# Mutating a minibinder against a Paenibacillus DUF3221 protein

The target is a DUF3221 domain-containing protein from Paenibacillus.

Target sequence: MILFASLLGLCGCTTSVNDERVVAKSDHWIVTIDLVYKKGEYEEVPSIQYIGEDLVDEKVEINILHPNNSSTSNTLHVSIKPNEVIQLPTRSSVEDWRDIESVIVTWGVEEEILIFE

Starting binder sequence: MTENERKIVEFAKDVFGEDAEVKHIAKIGKFLYYVVSRVREDGRTVYYKQTVIVPPRGIYGQHEEDRPYTEEEAERVMEELRREEAEARRRAAQ

Nothing here is measured in the lab: all structures and effects on binding are a model's predictions.

## Round 1: G61R and D66L

Q: G61, in the binder's fourth strand, pairs backbone to backbone with target T75. Binder loop residue D66 rests against target S70 and hydrogen-bonds to the S71 backbone. Would G61R with D66L bind better or worse than the starting design?

A: Far worse, the model predicts, and it finds no reliable bound arrangement. Arginine may crowd the paired strands, or leucine may cost a useful hydrogen bond. The start remains the parent sequence.

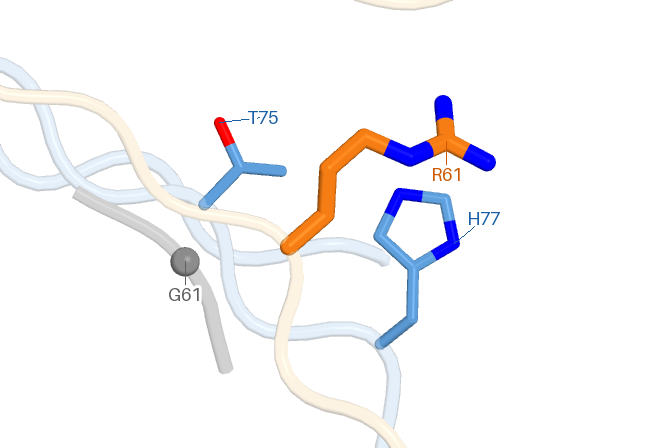
G61R near target T75 and H77, with the old side chain gray, the new one orange and target residues blue. These views use one predicted model apiece and draw its polar contacts as dashes; the text goes by what most predictions agree on, which may be fewer bonds.

## Round 2: T51F and H63T

Q: T51, in the binder's third strand, touches target P89, while H63, in its fourth, pairs with the backbone of target S73. Would T51F with H63T loosen the binder's grip?

A: Yes, the predicted grip loosens, and both mutations are dropped. F51 still meets target P89 and T63 keeps the backbone bond, so the contacts do not explain the decline.

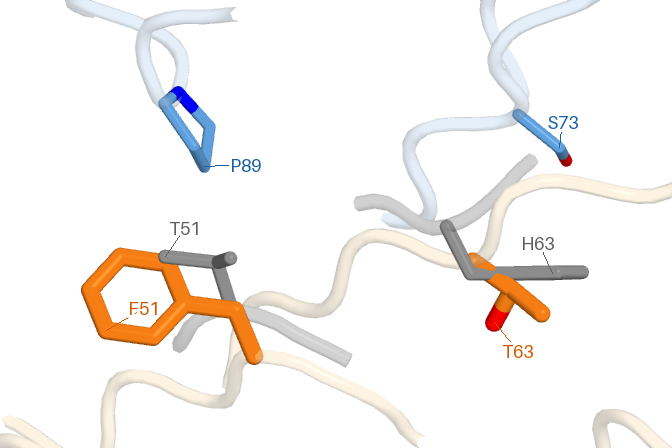
H63T and T51F with target S73 and P89.

## Round 3: K30E and E65K

Q: In the binder's loops, K30 has no lasting target contact and E65 shares a backbone hydrogen bond with target S71. Does K30E with E65K retain, exceed or fall short of the parent sequence's binding?

A: It exceeds it in the prediction and becomes the parent sequence. K65 keeps the backbone bond, hydrogen-bonds to target N63 and lies against S73. Binder R57 also gains contact with target V78, and binder D66 adds a hydrogen bond to target S71. Lysine's long reach and hydrogen-donating tip may suit this polar patch, though K30E could contribute.

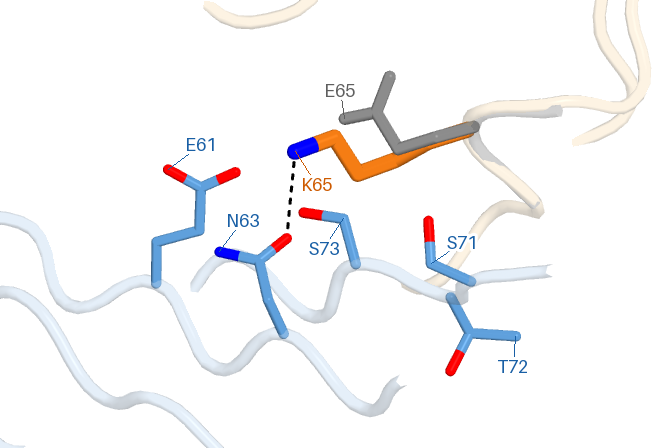
E65K among target E61, N63, S71, T72 and S73.

## Round 4: F11L

Q: F11, on the binder's first helix, leans against target T75 and H77. Does binding get worse or better with F11L?

A: Much worse, according to the model, which can no longer place the binder with confidence. Leucine is also hydrophobic, so the size or flat face of the ring probably matters. F11 stays.

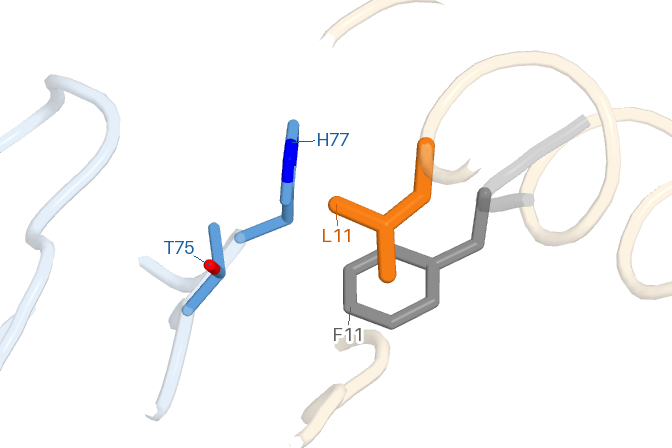
F11L beside target T75 and H77.

## Round 5: I53S

Q: I53, in the binder's third strand, sits against target P89. Would I53S bind better or worse than the parent sequence?

A: Predicted binding is far worse, with no dependable model of the complex. Small, polar serine probably removes hydrophobic bulk that supports the binder's sheet where it meets the target proline. The mutation is discarded.

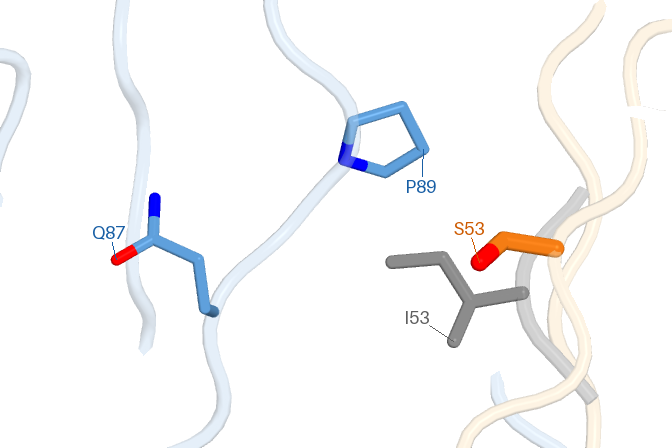
I53S near target Q87 and P89.

## Round 6: Y60F and H63E

Q: On the binder's fourth strand, Y60 nestles against target L76, I86 and P89, and H63 pairs with target S73. Would a variant with Y60F and H63E lose grip?

A: Yes, its computed grip loosens sharply, and its position on the target becomes uncertain. Losing the tyrosine hydroxyl could be responsible, as could placing a negative charge on the pairing strand. Neither mutation is kept.

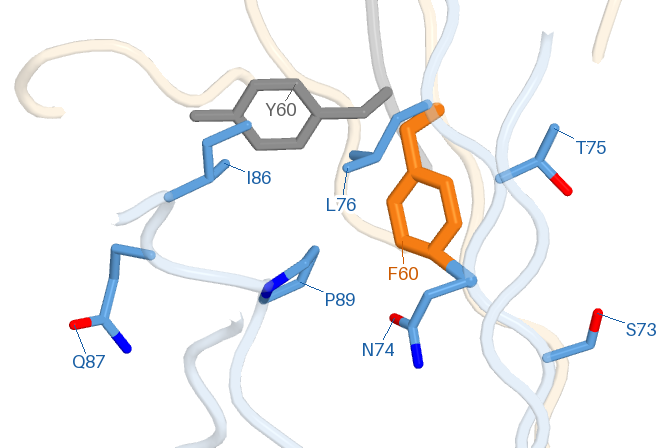
Y60F with target S73, N74, T75, L76, I86, Q87 and P89.

## Round 7: G58L and Q62V

Q: Binder loop residue G58 grazes target H77. Q62, in the binder's fourth strand, touches target N74 and P89, hydrogen-bonding to the former and to the backbone of the latter. Does G58L with Q62V match, beat or fall short of the parent sequence?

A: It falls far short in predicted binding, yields no trustworthy complex and is dropped. Valine cannot make glutamine's side-chain hydrogen bonds, and leucine may strain a loop that relies on glycine's flexibility.

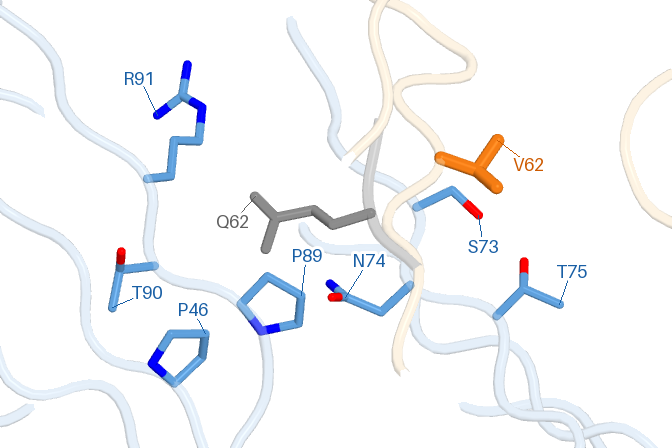
Q62V, overlaid on the earlier design's pose, with target P46, S73, N74, T75, P89, T90 and R91.

## Round 8: F31M and I53V

Q: Binder loop residue F31 only brushes target P89 and T90, while binder I53 contacts P89 from the third strand. Is binding likely to worsen or improve with F31M and I53V?

A: It is predicted to improve, and both mutations enter the parent sequence. M31 settles against target P89, while V53 has no stable target contact. Binder Y60 reaches target L88, and binder H63 touches target S73 and hydrogen-bonds to T75. In exchange, binder V15 loses its contact with target T75, Q62 its hydrogen bond to target N74, and K65 its backbone bond to target S71. Flexible methionine may fit the proline better, but this round cannot separate the two mutations.

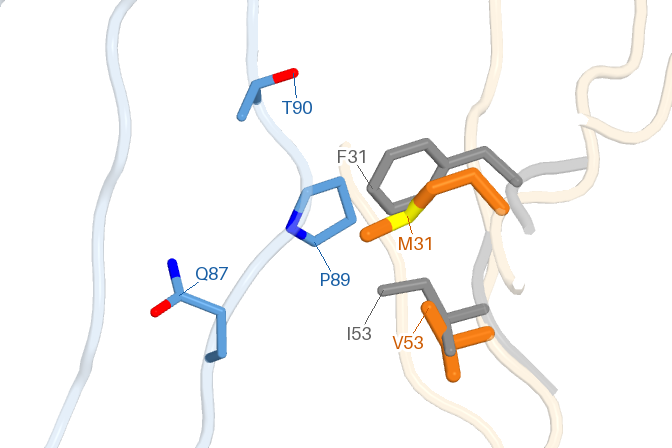
F31M and I53V near target Q87, P89 and T90.

## Round 9: D14Y and I59T

Q: D14, on the binder's first helix, forms a salt bridge with target K59 and a hydrogen bond with H77. Binder I59, in the fourth strand, meets that histidine through both packing and a backbone bond. Would D14Y with I59T bind better or worse than the parent sequence?

A: Far worse by prediction, with no convincing placement on the target. Tyrosine gives up the charge pairing and threonine reduces hydrophobic surface, either of which might explain it. Both are rejected.

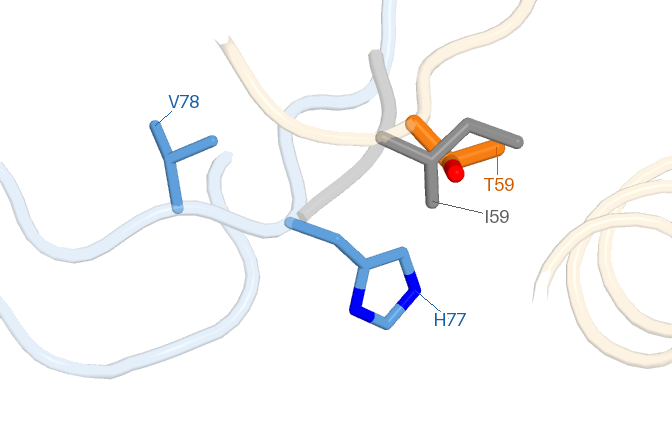
I59T beside target H77 and V78.

## Round 10: R57V and I59V

Q: Binder loop residue R57 touches target V78, hydrogen-bonds to the S79 backbone and forms a salt bridge with E84. Binder I59 lies along target H77. Would R57V with I59V weaken the grip?

A: Yes, greatly, in the model, and the bound geometry is unresolved. Valine lacks arginine's reach and charge, and at binder position 59 it may cover the target histidine less well. The parent sequence stands.

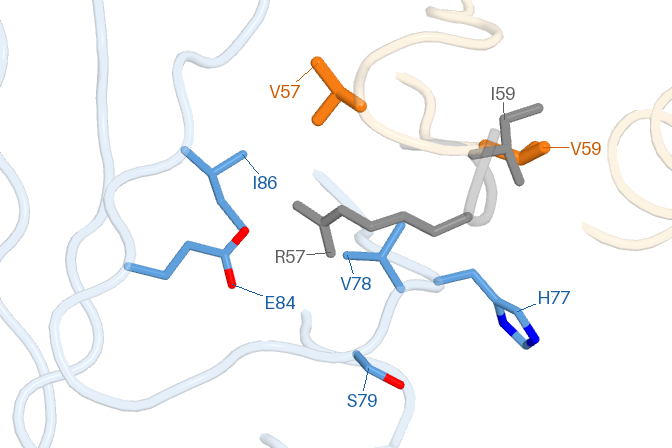
I59V and R57V with target H77, V78, S79, E84 and I86.

## Round 11: V15T and I59T

Q: V15, on the binder's first helix, now only skims target T75, while binder I59 still rests on target H77. Does V15T with I59T retain, exceed or fall short of the parent sequence's binding?

A: It is predicted to fall far short and is set aside. T15 makes no consistent contact, and T59 keeps only its backbone bond to target H77. Binder Y60 trades target Q87 and L88 for V78, and binder H63 stops packing against target S73, although binder Q62 and K65 regain hydrogen bonds. Threonine may be too polar for one or both sites.

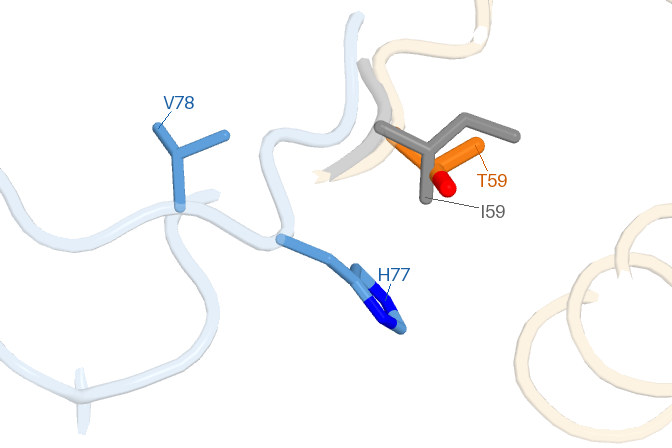
I59T with target H77 and V78.

## Round 12: I59Q

Q: Binder I59, the fourth-strand partner of target H77, now changes alone. Does I59Q make binding worse or better?

A: Much worse, the model suggests, leaving no clear docking position, so I59 stays. A hydrophobic, strand-favoring side chain of isoleucine's size seems preferred, which also fits the paired trials of threonine and valine.

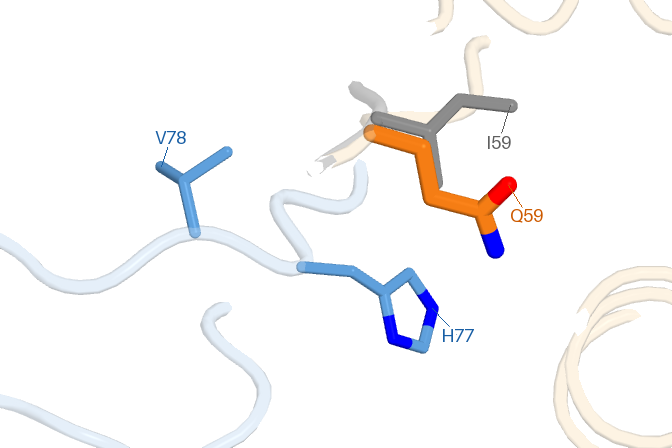
I59Q next to target H77 and V78.

## Round 13: Q62I and E64T

Q: On the binder's fourth strand, Q62 contacts target T72, N74, P89 and R91 and hydrogen-bonds to the P89 backbone. Binder E64 lies against target R91 in a salt bridge. Would Q62I with E64T bind better or worse than the parent sequence?

A: Expected binding is far worse, and no reliable complex emerges. Both new residues suit strands, but the likely price is glutamine's hydrogen bond, the salt bridge or both. Neither is carried forward.

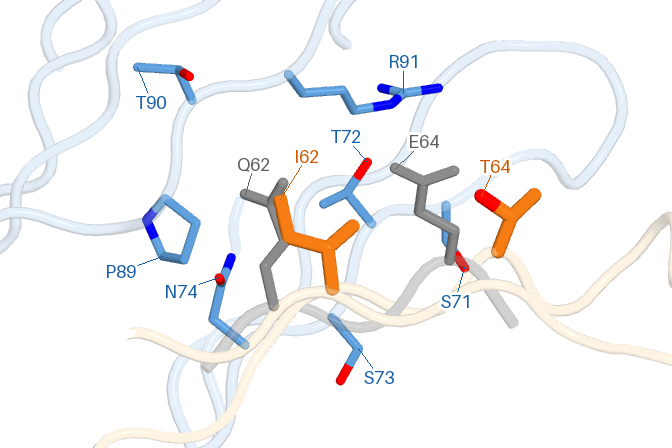
Q62I and E64T with target S71, T72, S73, N74, P89, T90 and R91.

## Round 14: V53I

Q: V53, in the binder's third strand, has no persistent target contact. Would restoring isoleucine with V53I cost any grip?

A: No, the predicted grip tightens, giving a new parent sequence. I53 just brushes target P89. Binder V15 regains target T75, and binder Q62 and K65 hydrogen-bond again to target N74 and N63, respectively. Binder M31 loses target P89, and binder H63 gives up the contacts it gained in round 8.

The extra carbon may help by adjusting how the sheet sits. This sequence differs from the round 3 design only by F31M, so methionine appears to be the useful half of round 8, though its contacts do not show why.

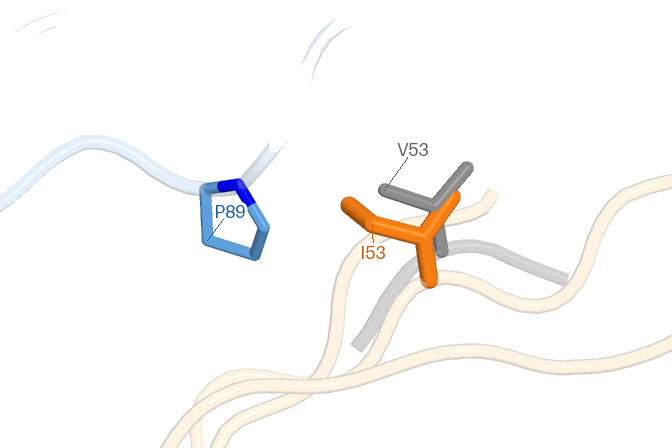
V53I near target P89.

## Round 15: F11Y and D66K

Q: Binder helix residue F11 covers target T75 and H77, and binder loop residue D66 touches target S70 and bonds to the S71 backbone. Does F11Y with D66K match, beat or fall short of the parent sequence?

A: It falls far short in modelled binding and is dropped. Y11 keeps both contacts and adds a hydrogen bond to the target T75 backbone, but K66 disengages and binder K65 loses target T72. The lost contacts hint at the charge reversal, although a cost from the new hydroxyl cannot be excluded.

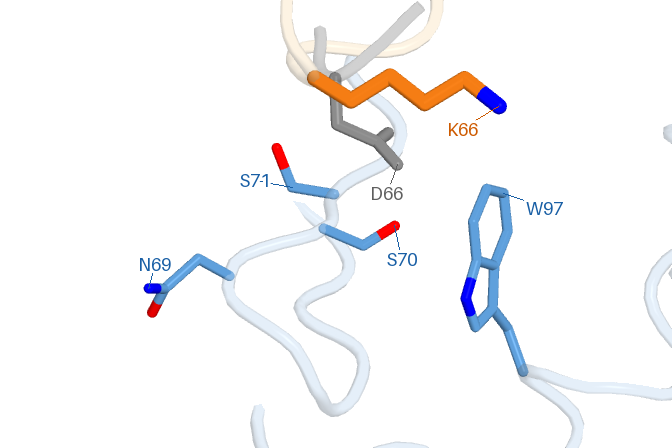
D66K with target N69, S70, S71 and W97.

## Round 16: D14G and K65N

Q: Binder helix residue D14 holds its salt bridge to target K59 and hydrogen bond to H77. Binder loop residue K65 bonds to target N63 and the S71 backbone and lies across T72 and S73. Does binding worsen or improve with D14G and K65N?

A: It is predicted to worsen greatly, so neither is kept. G14 hardly reaches target K59. N65 retains the backbone bond and hydrogen-bonds to target S71 and S73, but loses N63 and the packing. Binder Y60 loses target L88, while binder I53 gains contact with target P89 and binder R57 with target S79 and E84. The missing D14 salt bridge, a helix loosened by glycine or asparagine's shorter reach may outweigh those gains.

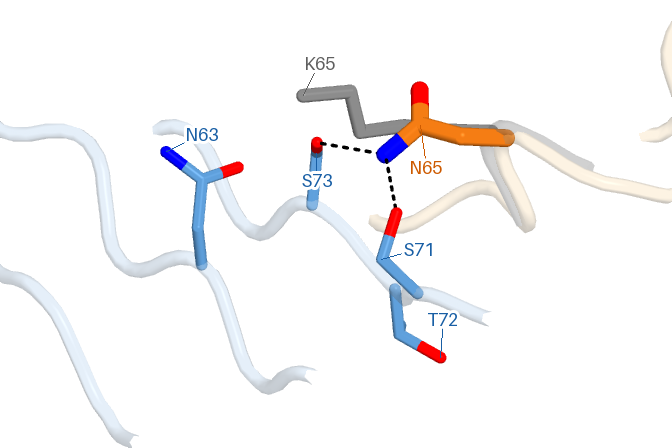
K65N among target N63, S71, T72 and S73.

## The final design: K30E, F31M and E65K

The best design comes from round 14 and is predicted to bind far better than the start, with a confidently modelled interface.

Final binder sequence: MTENERKIVEFAKDVFGEDAEVKHIAKIGEMLYYVVSRVREDGRTVYYKQTVIVPPRGIYGQHEKDRPYTEEEAERVMEELRREEAEARRRAAQ

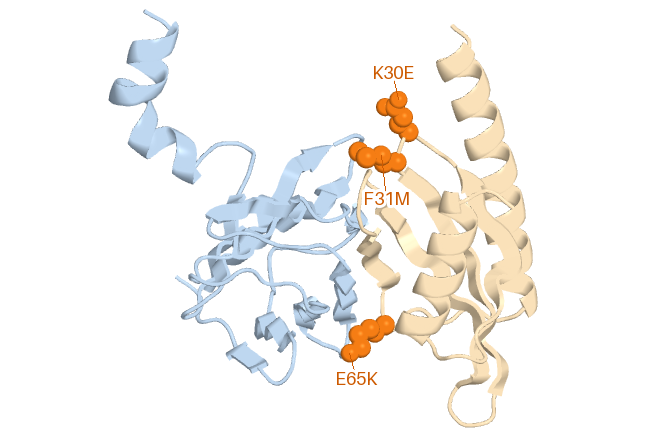
The whole final complex, with the target pale blue, the binder pale orange and side chains that differ from the start as orange spheres.

## What this target wants from a binder

The predictions favor a binder strand whose residues 59, 61 and 63 pair with the backbone of target H77, T75 and S73. Around it they favor nonpolar packing: binder F11 and V15 over target T75, binder Y60 against target L76, I86, L88 and P89, isoleucine at binder positions 53 and 59, and methionine at 31.

The favored polar pairings are binder D14 with target K59 and H77, Q62 with target N74 and the P89 backbone, E64 with target R91, K65 with target N63, and D66 with target S71. These binder residues change only in double mutants, so their individual worth is uncertain.

The clearest things to avoid in the binder are leucine at 11, a smaller side chain at 53 and glutamine at 59. More tentatively, the predictions discourage bulky replacements for G58 and G61, and trading the charged or hydrogen-bonding contacts for hydrophobic ones.